The target is a gammaproteobacterial protein of the nuclear transport factor 2 family. The site considered here combines a short stretch of helix with neighbouring strands and loops, and the binder is a 115-residue nanobody. All structures and outcomes described are computational predictions, and none comes from experiment. Residues are numbered sequentially along each chain, without an antibody numbering scheme.

Target sequence: MEHTLIQAVIDAEQQLRSAMVCSNIETLHDLLADELIFINHLGHRVSKQEDIALHQSGLLSITSIALSGMQVHAYGDCGLVHVNADITANYQGAESNGCFAFSRVWLKKGQKVQVISAQSTPVVA

Starting nanobody: QLQLVESGGGLVQAGGSMRLSCAASRNIDDFVVGWHRQAPGKQRELVAKILGTGTYYADSVKGRFTISRDNTKNTVYLQMNSLKVEDTAVYYCAAVDMESILLYWGQGTQVTVSS

This is the structural model for those sequences.
Amino acid sequence: MEHTLIQAVIDAEQQLRSAMVCSNIETLHDLLADELIFINHLGHRVSKQEDIALHQSGLLSITSIALSGMQVHAYGDCGLVHVNADITANYQGAESNGCFAFSRVWLKKGQKVQVISAQSTPVVA
Amino acid sequence: QLQLVESGGGLVQAGGSMRLSCAASRNIDDFVVGWHRQAPGKQRELVAKILGTGTYYADSVKGRFTISRDNTKNTVYLQMNSLKVEDTAVYYCAAVDMESILLYWGQGTQVTVSS
Repeated sequence: MEHTLIQAVIDAEQQLRSAMVCSNIETLHDLLADELIFINHLGHRVSKQEDIALHQSGLLSITSIALSGMQVHAYGDCGLVHVNADITANYQGAESNGCFAFSRVWLKKGQKVQVISAQSTPVVA
Repeated sequence: QLQLVESGGGLVQAGGSMRLSCAASRNIDDFVVGWHRQAPGKQRELVAKILGTGTYYADSVKGRFTISRDNTKNTVYLQMNSLKVEDTAVYYCAAVDMESILLYWGQGTQVTVSS
């Protein structure tokens, strides 16, 4: 049970990364819970609908996400993830880079896992 | 917060021109600003976007539409030339704050191109 949940969360993390880079709206709908609250790097609360709308807008272009230091722990039906992400984005020829420490809670919902809570913190060099 | 108000929509004959305006409630110099449209029964699509002097256009509008900005008026424009019936849609202004990565939408303005 816990080993299967941990592997499902690890796989879902890679799908989330790919969906964000590719702006795959259908996959984002599948991975993000309707009740999701994401607290971004400036402390703003962002819903699933707001996060998907940002990707769907085409105004944000994430060119790469490099994950490092991923730790996954299982607590019942929840998978807790801590991971660093080096994110590169392009805004009309201007490149923006940042490193963020993410905390995500994945919840098992039937045969899939969804993010129900997430927070990012800037990693200052 | 940021408020975006679109204006300039209406009815126009095919082959005609129209200019849309998106007025922002405050300075948007460092925002990515885009025009989107949603035709009946279709998904909302990005038409054009601007950041600084950099612009992007969807293939369906290249050479016909021009996005521009007037920073003294906090306004972004969409000049639409050689309009086609398939350009009929509700046009929305959108902006992303580059610092917070928050998305703001206007309420939209109807553009109807008649044959």

On the target, helical Ala53, Leu54 and Ser57 lead into a loop bearing Gly58, Leu59 and Leu60. Two other segments complete the site, one running from Asn40 to Val46 and the other from Tyr91 to Ala94.

The starting nanobody covers the helix and the loop after it with Val32 of CDR1, Lys49 of CDR2, framework residues His36 and Leu46, and Val96, Ile101 and Leu103 of CDR3. Its Val32, Leu51 and Met98 meet target Tyr91, while the CDR3 backbone hydrogen-bonds to target Asn40 and His41. Each step mutates the current lead, meaning the best design so far, and is judged against it.

Step 1 makes V96D in CDR3, and the variant ranks far worse than the starting design. Binder Val96 rests against target Leu54 and Leu59, whereas the aspartate variant has no reliable predicted binding mode. The likely cost is that of burying a carboxylate between leucines, which cannot replace the water it gives up.

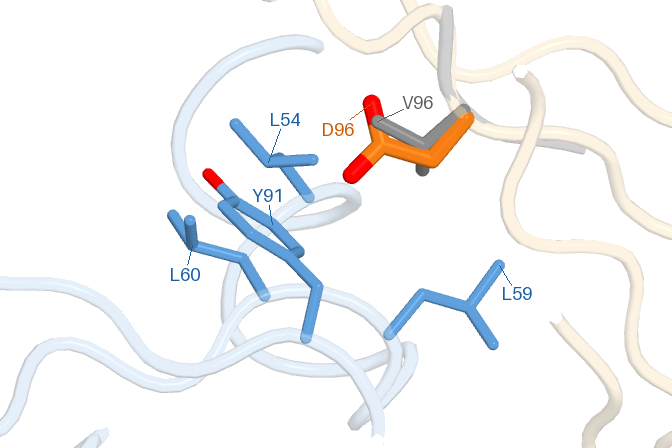
V96D laid onto the earlier pose near target Leu54, Leu59 and Tyr91, with the old side chain gray, the new one orange and target residues blue. Dashes in these pictures mark polar contacts in a single prediction; the description keeps to bonds found in a majority of the models.

In step 2, S100T/L103V scores far below the current lead. Binder Ser100 bonds through its backbone to target Asn40, and binder Leu103 lies across target Ala53, Leu54 and Ser57. The variant cannot be placed with confidence. Valine may be too short to reach the helix, and the added beta-branching could strain CDR3, but the two mutations cannot be judged separately.

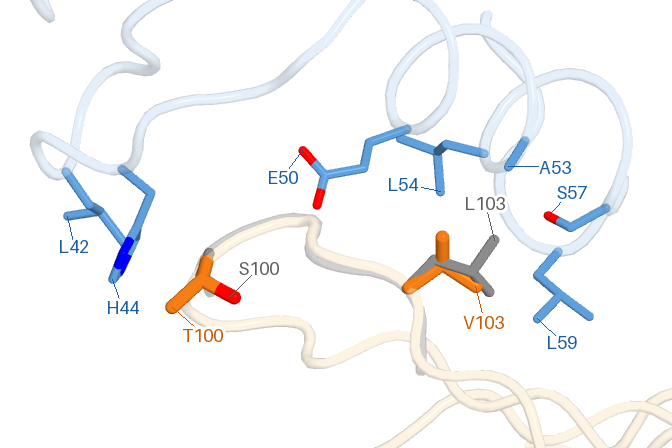
S100T/L103V, with target residues including His44, Ala53, Leu54 and Ser57.

With K49L in step 3, the nanobody is far less likely to bind, by the model. Its Lys49 donates a hydrogen bond to the backbone of target Gly58 and leans on target Leu59 and Gln92. No dependable complex emerges for the variant. Leucine keeps some hydrocarbon surface but lacks lysine's reach and amino group, which may explain the loss.

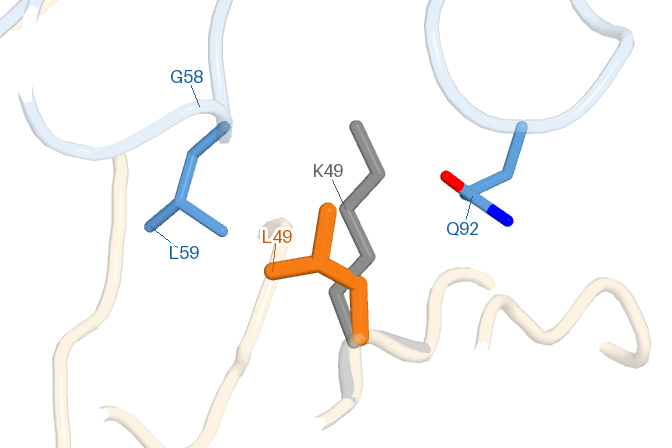
K49L superimposed on the earlier pose, beside target Gly58, Leu59 and Gln92.

Step 4, V32L/V96F, gives a much poorer predicted binder. Both binder valines touch target Leu59, with Val32 also meeting target Tyr91 and Val96 target Leu54. The variant's placement is uncertain, so its contacts cannot be read. Both replacements are larger and may overfill a snug region, although either alone could be responsible.

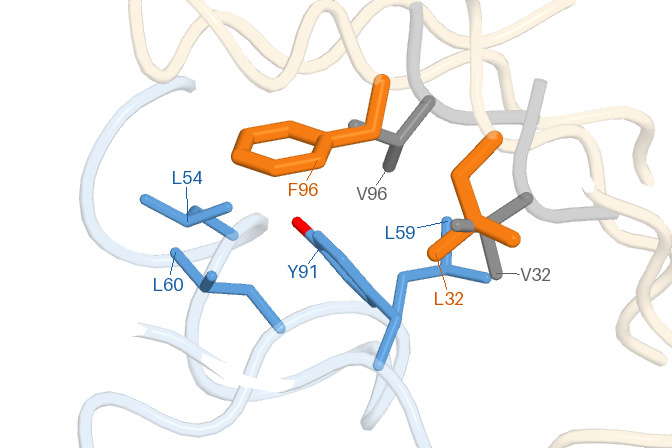
V32L/V96F among target Leu54, Leu59, Leu60 and Tyr91.

Step 5 introduces L51N/L102S, which ranks better and becomes the current lead. In CDR2, Leu51 lies against target Tyr91, while its replacement, Asn51, hydrogen-bonds to the backbone of target Asn90 and Gln92. In CDR3, Ser102 only grazes target His44, on which the leucine rests. Binder Asp29 also gains a backbone bond to target Gln92, and some packing is lost elsewhere. An amide plausibly suits the exposed backbone of this target segment, but the gain belongs to the pair.

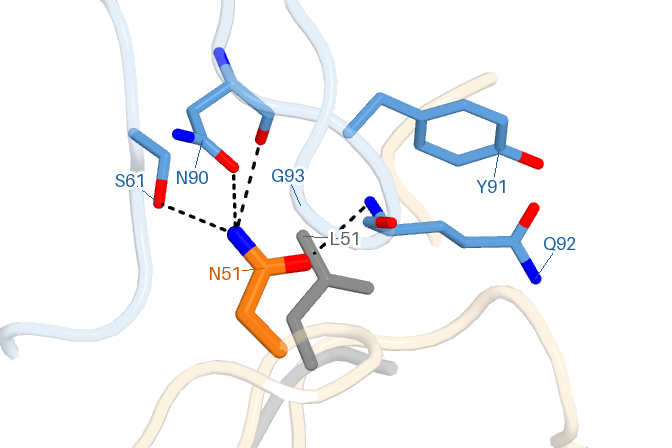
L51N near target Asn90, Tyr91 and Gln92, with the old binder laid onto the new pose.

N51H, in step 6, scores far below this new lead. The backbone bonds from binder Asn51 to target Asn90 and Gln92 cannot be followed in the variant, which finds no convincing placement. Histidine can also form hydrogen bonds, so the difficulty probably lies in the geometry of its ring.

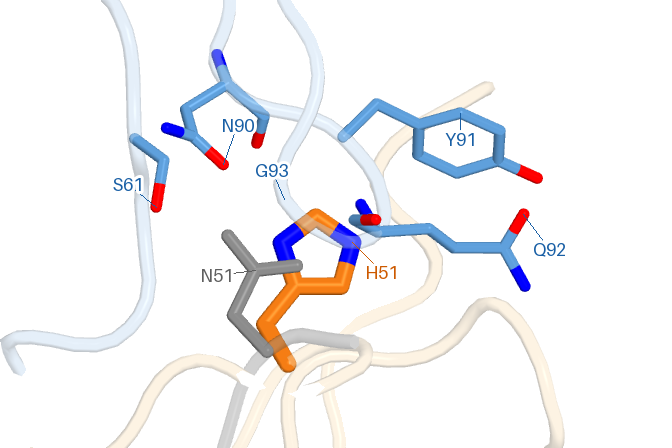
N51H overlaid on the earlier pose, next to target Asn90, Tyr91 and Gln92.

Step 7 tests G52S, and binding is predicted to be much weaker. Gly52 of CDR2 has only a glancing contact with target Gln92, and the serine variant yields no trustworthy pose. So slight a contact does not explain the result. The loop may need a backbone conformation that glycine adopts most easily.

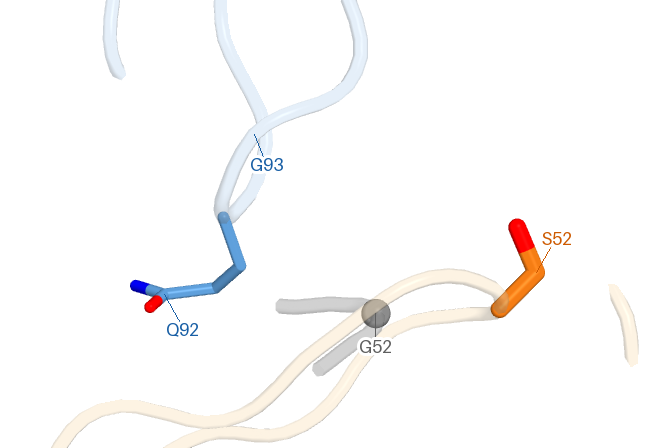
G52S beside target Gln92 and Gly93.

In step 8, G54R/S102L is predicted to bind more tightly, and both mutations are carried forward. Gly54 of CDR2 has no persistent partner, but Arg54 reaches target Gln92 and Gly93. Restoring binder Leu102 recovers the packing against target His44. Meanwhile binder Val32 and Lys49 regain contact with target Tyr91 and Gln92, respectively, and binder Asn51 shifts its hydrogen bonding to the backbone of target Tyr91. Both mutations add contact surface, and either could contribute.

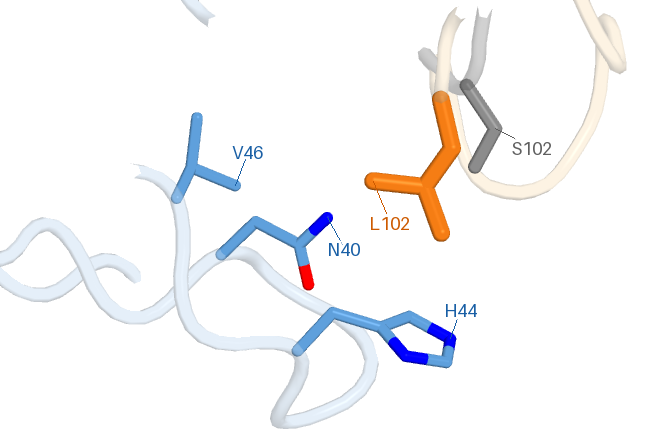
S102L with target Asn40, His44 and Val46.

The T55Y/L102Y variant of step 9 ranks far worse. Thr55 of CDR2 makes a backbone hydrogen bond to target Gln92, whereas Tyr55 has no stable contact, and binder Lys49 and Arg54 also stop packing against that glutamine. Binder Tyr102 keeps target His44 and extends to target Val46. The loosening around target Gln92 may outweigh this and other new contacts, though neither tyrosine is tested alone.

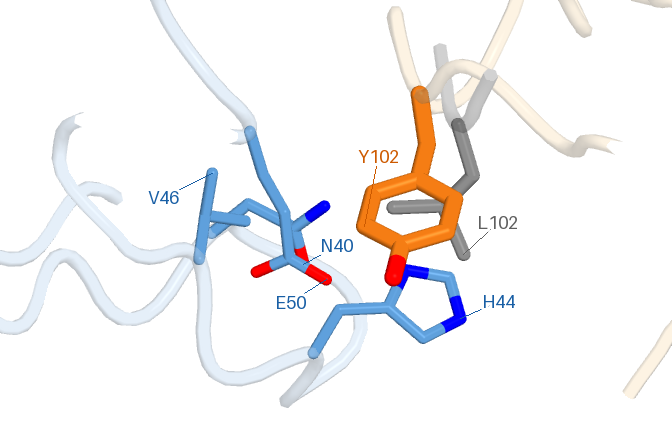
L102Y with target Asn40, His44, Val46 and Glu50.

Step 10 makes Y56G, a better predicted binder that takes over as the current lead. This CDR2 position only brushes target Gln92, as either tyrosine or glycine. The visible gain is elsewhere, in a new hydrogen bond from binder Lys49 to that glutamine. Removing the ring may give CDR2 the room or flexibility to settle against the target, an indirect way for a marginal residue to matter.

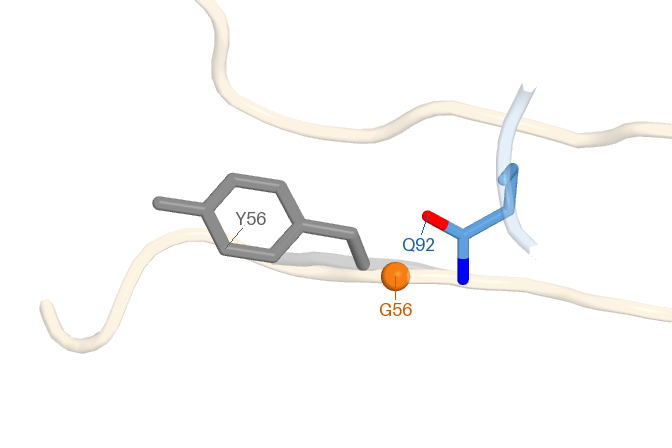
Y56G next to target Gln92.

R54G, in step 11, scores below the current lead. In that lead, binder Arg54 lies along target Gln92, Gly93 and Ala94 and bonds to the glutamine's backbone. Glycine retains only a faint touch on target Gln92. This single reversal isolates the arginine and suggests that its long, hydrogen-bonding side chain is useful in its own right.

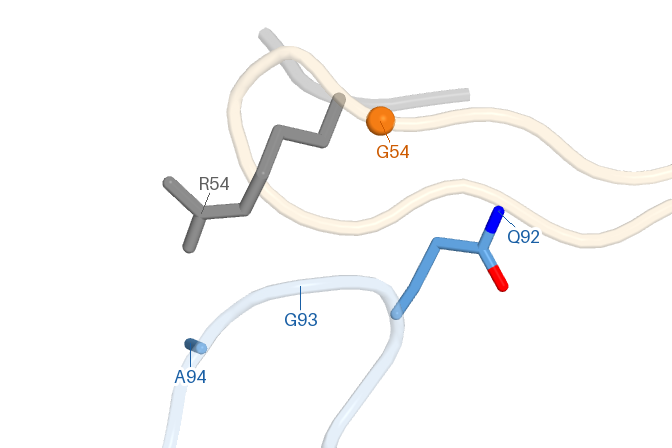
R54G alongside target Gln92, Gly93 and Ala94.

Step 12 combines N51Y/E99Q and is less likely to bind, by the model. Binder Tyr51 trades the asparagine's bond to the backbone of target Tyr91 for packing against target Tyr91 and Ala94. Binder Gln99 preserves the backbone bond to target His41 but lacks the glutamate's contact with target Leu42, and binder Arg54 slips off target Gly93. The lost hydrogen bond is a plausible cause, but the mutations are confounded.

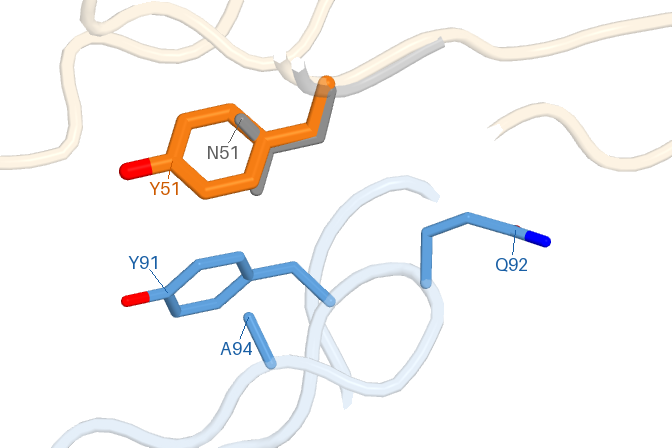
N51Y facing target Tyr91, Gln92 and Ala94.

In step 13, I101F ranks worse. Ile101 of CDR3 sits against target His41 and Leu54, while phenylalanine keeps the histidine and exchanges Leu54 for target Leu60. Both side chains are hydrophobic, so shape seems to decide, with the branched chain fitting against the helix better than a flat ring.

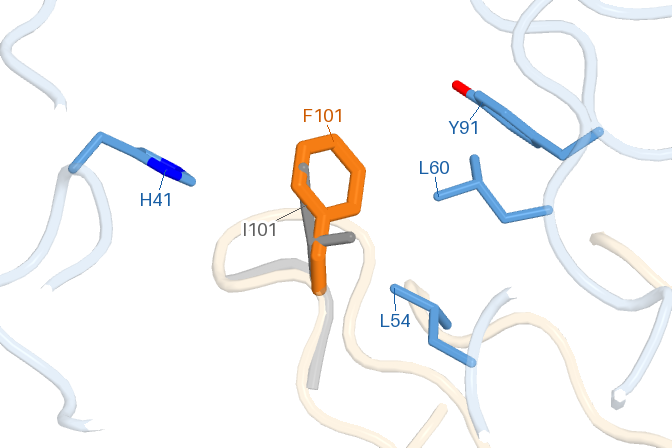
I101F among target His41, Leu54, Leu60 and Tyr91.

Step 14, V32W, is predicted to bind far more weakly. Binder Val32 touches target Leu59 and Tyr91, whereas tryptophan spreads over target Leu59, Leu60, Ser61 and Ala89 and bonds to the backbone of target Asn90. However, binder Lys49 loses its hold on target Leu59 and Gln92. The indole appears to win its broader footprint by displacing more valuable interactions.

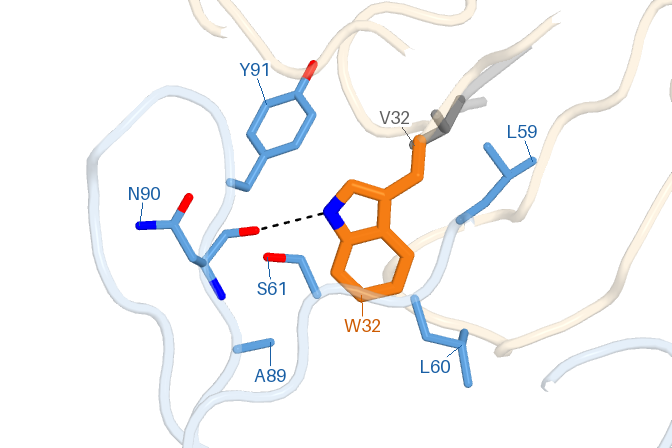
V32W with target Leu59, Leu60, Ser61, Ala89, Asn90 and Tyr91.

M98Y makes a poorer predicted binder in step 15. Methionine and tyrosine at this CDR3 position both lie against target Tyr91, but the surroundings change. Binder Lys49 lets go of target Gln92, and binder Asn51 moves its hydrogen bond from the backbone of target Tyr91 to that of Asn90. A rigid ring may nudge this target segment where flexible methionine conforms to it.

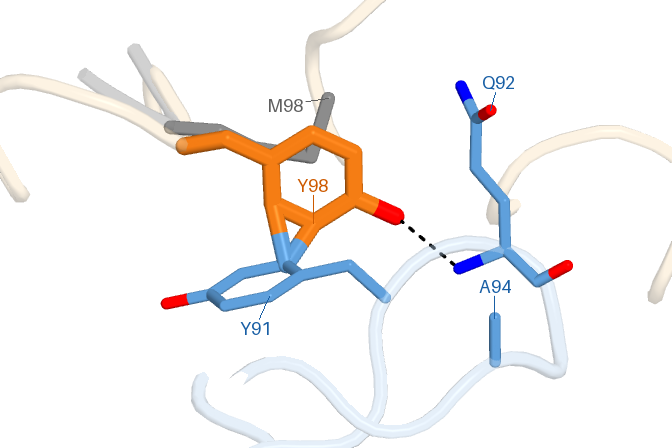
M98Y near target Tyr91, Gln92 and Ala94.

Step 16 brings E99L, which scores far below the current lead. Binder Glu99 contacts target Leu42 and bonds through its backbone to target His41, and the variant has no well-defined pose. Leucine could in principle make both interactions, so the contacts leave the result unexplained. The loop may favor a polar side chain here.

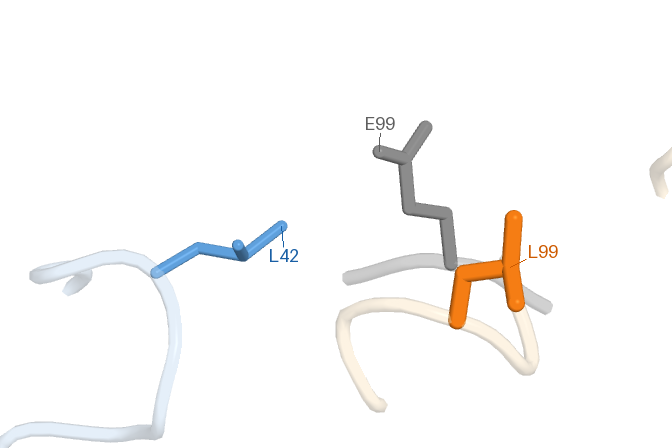
E99L placed on the earlier pose, beside target Leu42.

With D30N in step 17, the design is more likely to bind, by the model, and the mutation is kept. Neither aspartate nor asparagine at this CDR1 position makes lasting contact with the target. Removing a negative charge could alter long-range electrostatics or loop conformation, but the contacts offer no explanation.

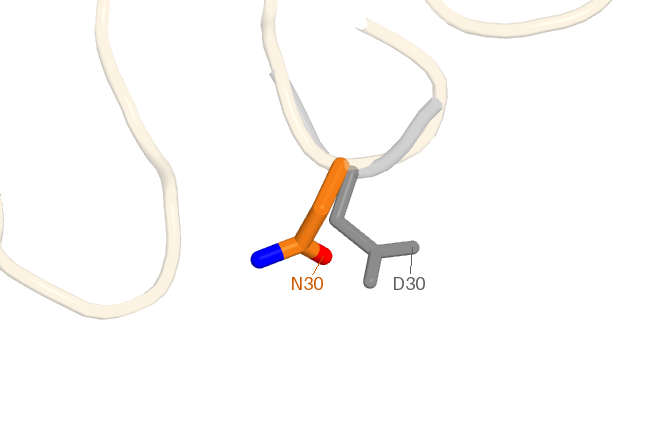
D30N, with no target residue close enough to be drawn.

Step 18 tries V96I, and the variant ranks worse. Binder Ile96 keeps the valine's contacts with target Leu54 and Leu59 and adds target Tyr91. Taken with the aspartate result and the paired phenylalanine mutation, this suggests a nonpolar space in which even one extra carbon is awkward.

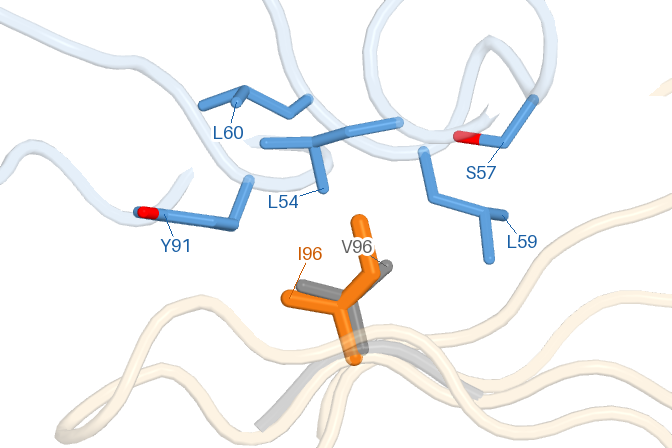
V96I amid target Leu54, Ser57, Leu59, Leu60 and Tyr91.

In step 19, M98W is predicted to bind more weakly. Tryptophan retains the methionine's contact with target Tyr91 and reaches target Ala89 and Ser96. Yet binder Val32 parts from target Tyr91, binder Asn51 moves its backbone partner from target Tyr91 to Gln92, and binder Lys49 no longer packs against that glutamine. As with tyrosine, an aromatic residue here seems to unsettle its neighbours.

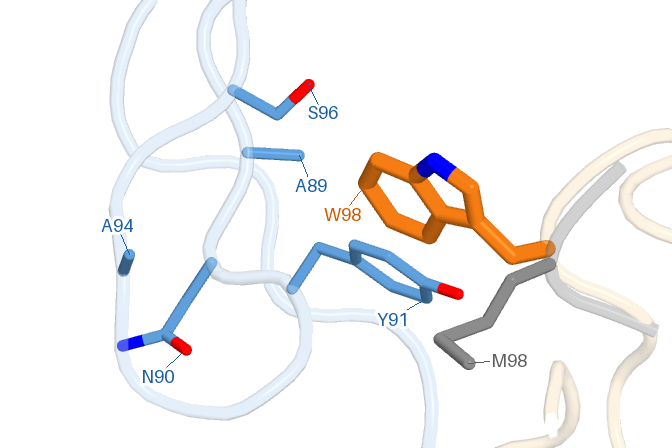
M98W with target Ala89, Asn90, Tyr91, Ala94 and Ser96.

The best design of the series is the lead from step 17, which differs from the start by D30N/L51N/G54R/Y56G, position 102 having returned to leucine. It ranks far better than the starting nanobody, and its interface is predicted with confidence.

Final nanobody: QLQLVESGGGLVQAGGSMRLSCAASRNIDNFVVGWHRQAPGKQRELVAKINGTRTGYADSVKGRFTISRDNTKNTVYLQMNSLKVEDTAVYYCAAVDMESILLYWGQGTQVTVSS

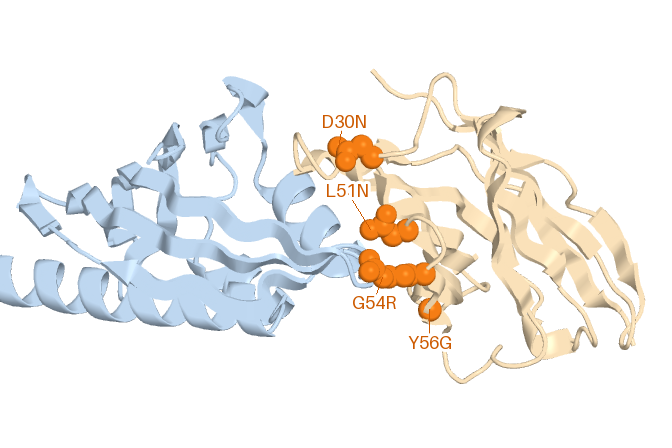
The whole final complex, with the target pale blue, the binder pale orange and the side chains that differ from the start as orange spheres.

Against this target, the predictions favor closely fitted aliphatic side chains over target Leu54, Leu59 and Tyr91. On the binder, that means valine at 32 and 96, flexible methionine at 98, isoleucine at 101 and leucine at 103, although the last is varied only in a pair. Binder Leu102 extends the packing to target His44.

Around this core, they favor hydrogen bonds involving the main chain. Binder His36 and Lys49 reach the backbone of target Ser57 and Gly58, while the short amide of Asn51 and the long side chain of Arg54 reach that of target Tyr91 and Gly93. The binder's own backbone at Thr55, Glu99 and Ser100 engages target Gln92, His41 and Asn40, respectively. Binder positions with little or no contact also count, with glycine preferred at 52 and 56 and asparagine over aspartate at 30.

The predictions argue against a carboxylate or extra bulk at binder position 96, aromatic rings at 32, 51, 98 or 101, and leucine in place of Lys49 or Glu99. A larger side chain often touches more of this target and still ranks worse, so each added contact should be weighed against what it displaces, especially around target Tyr91 and Gln92.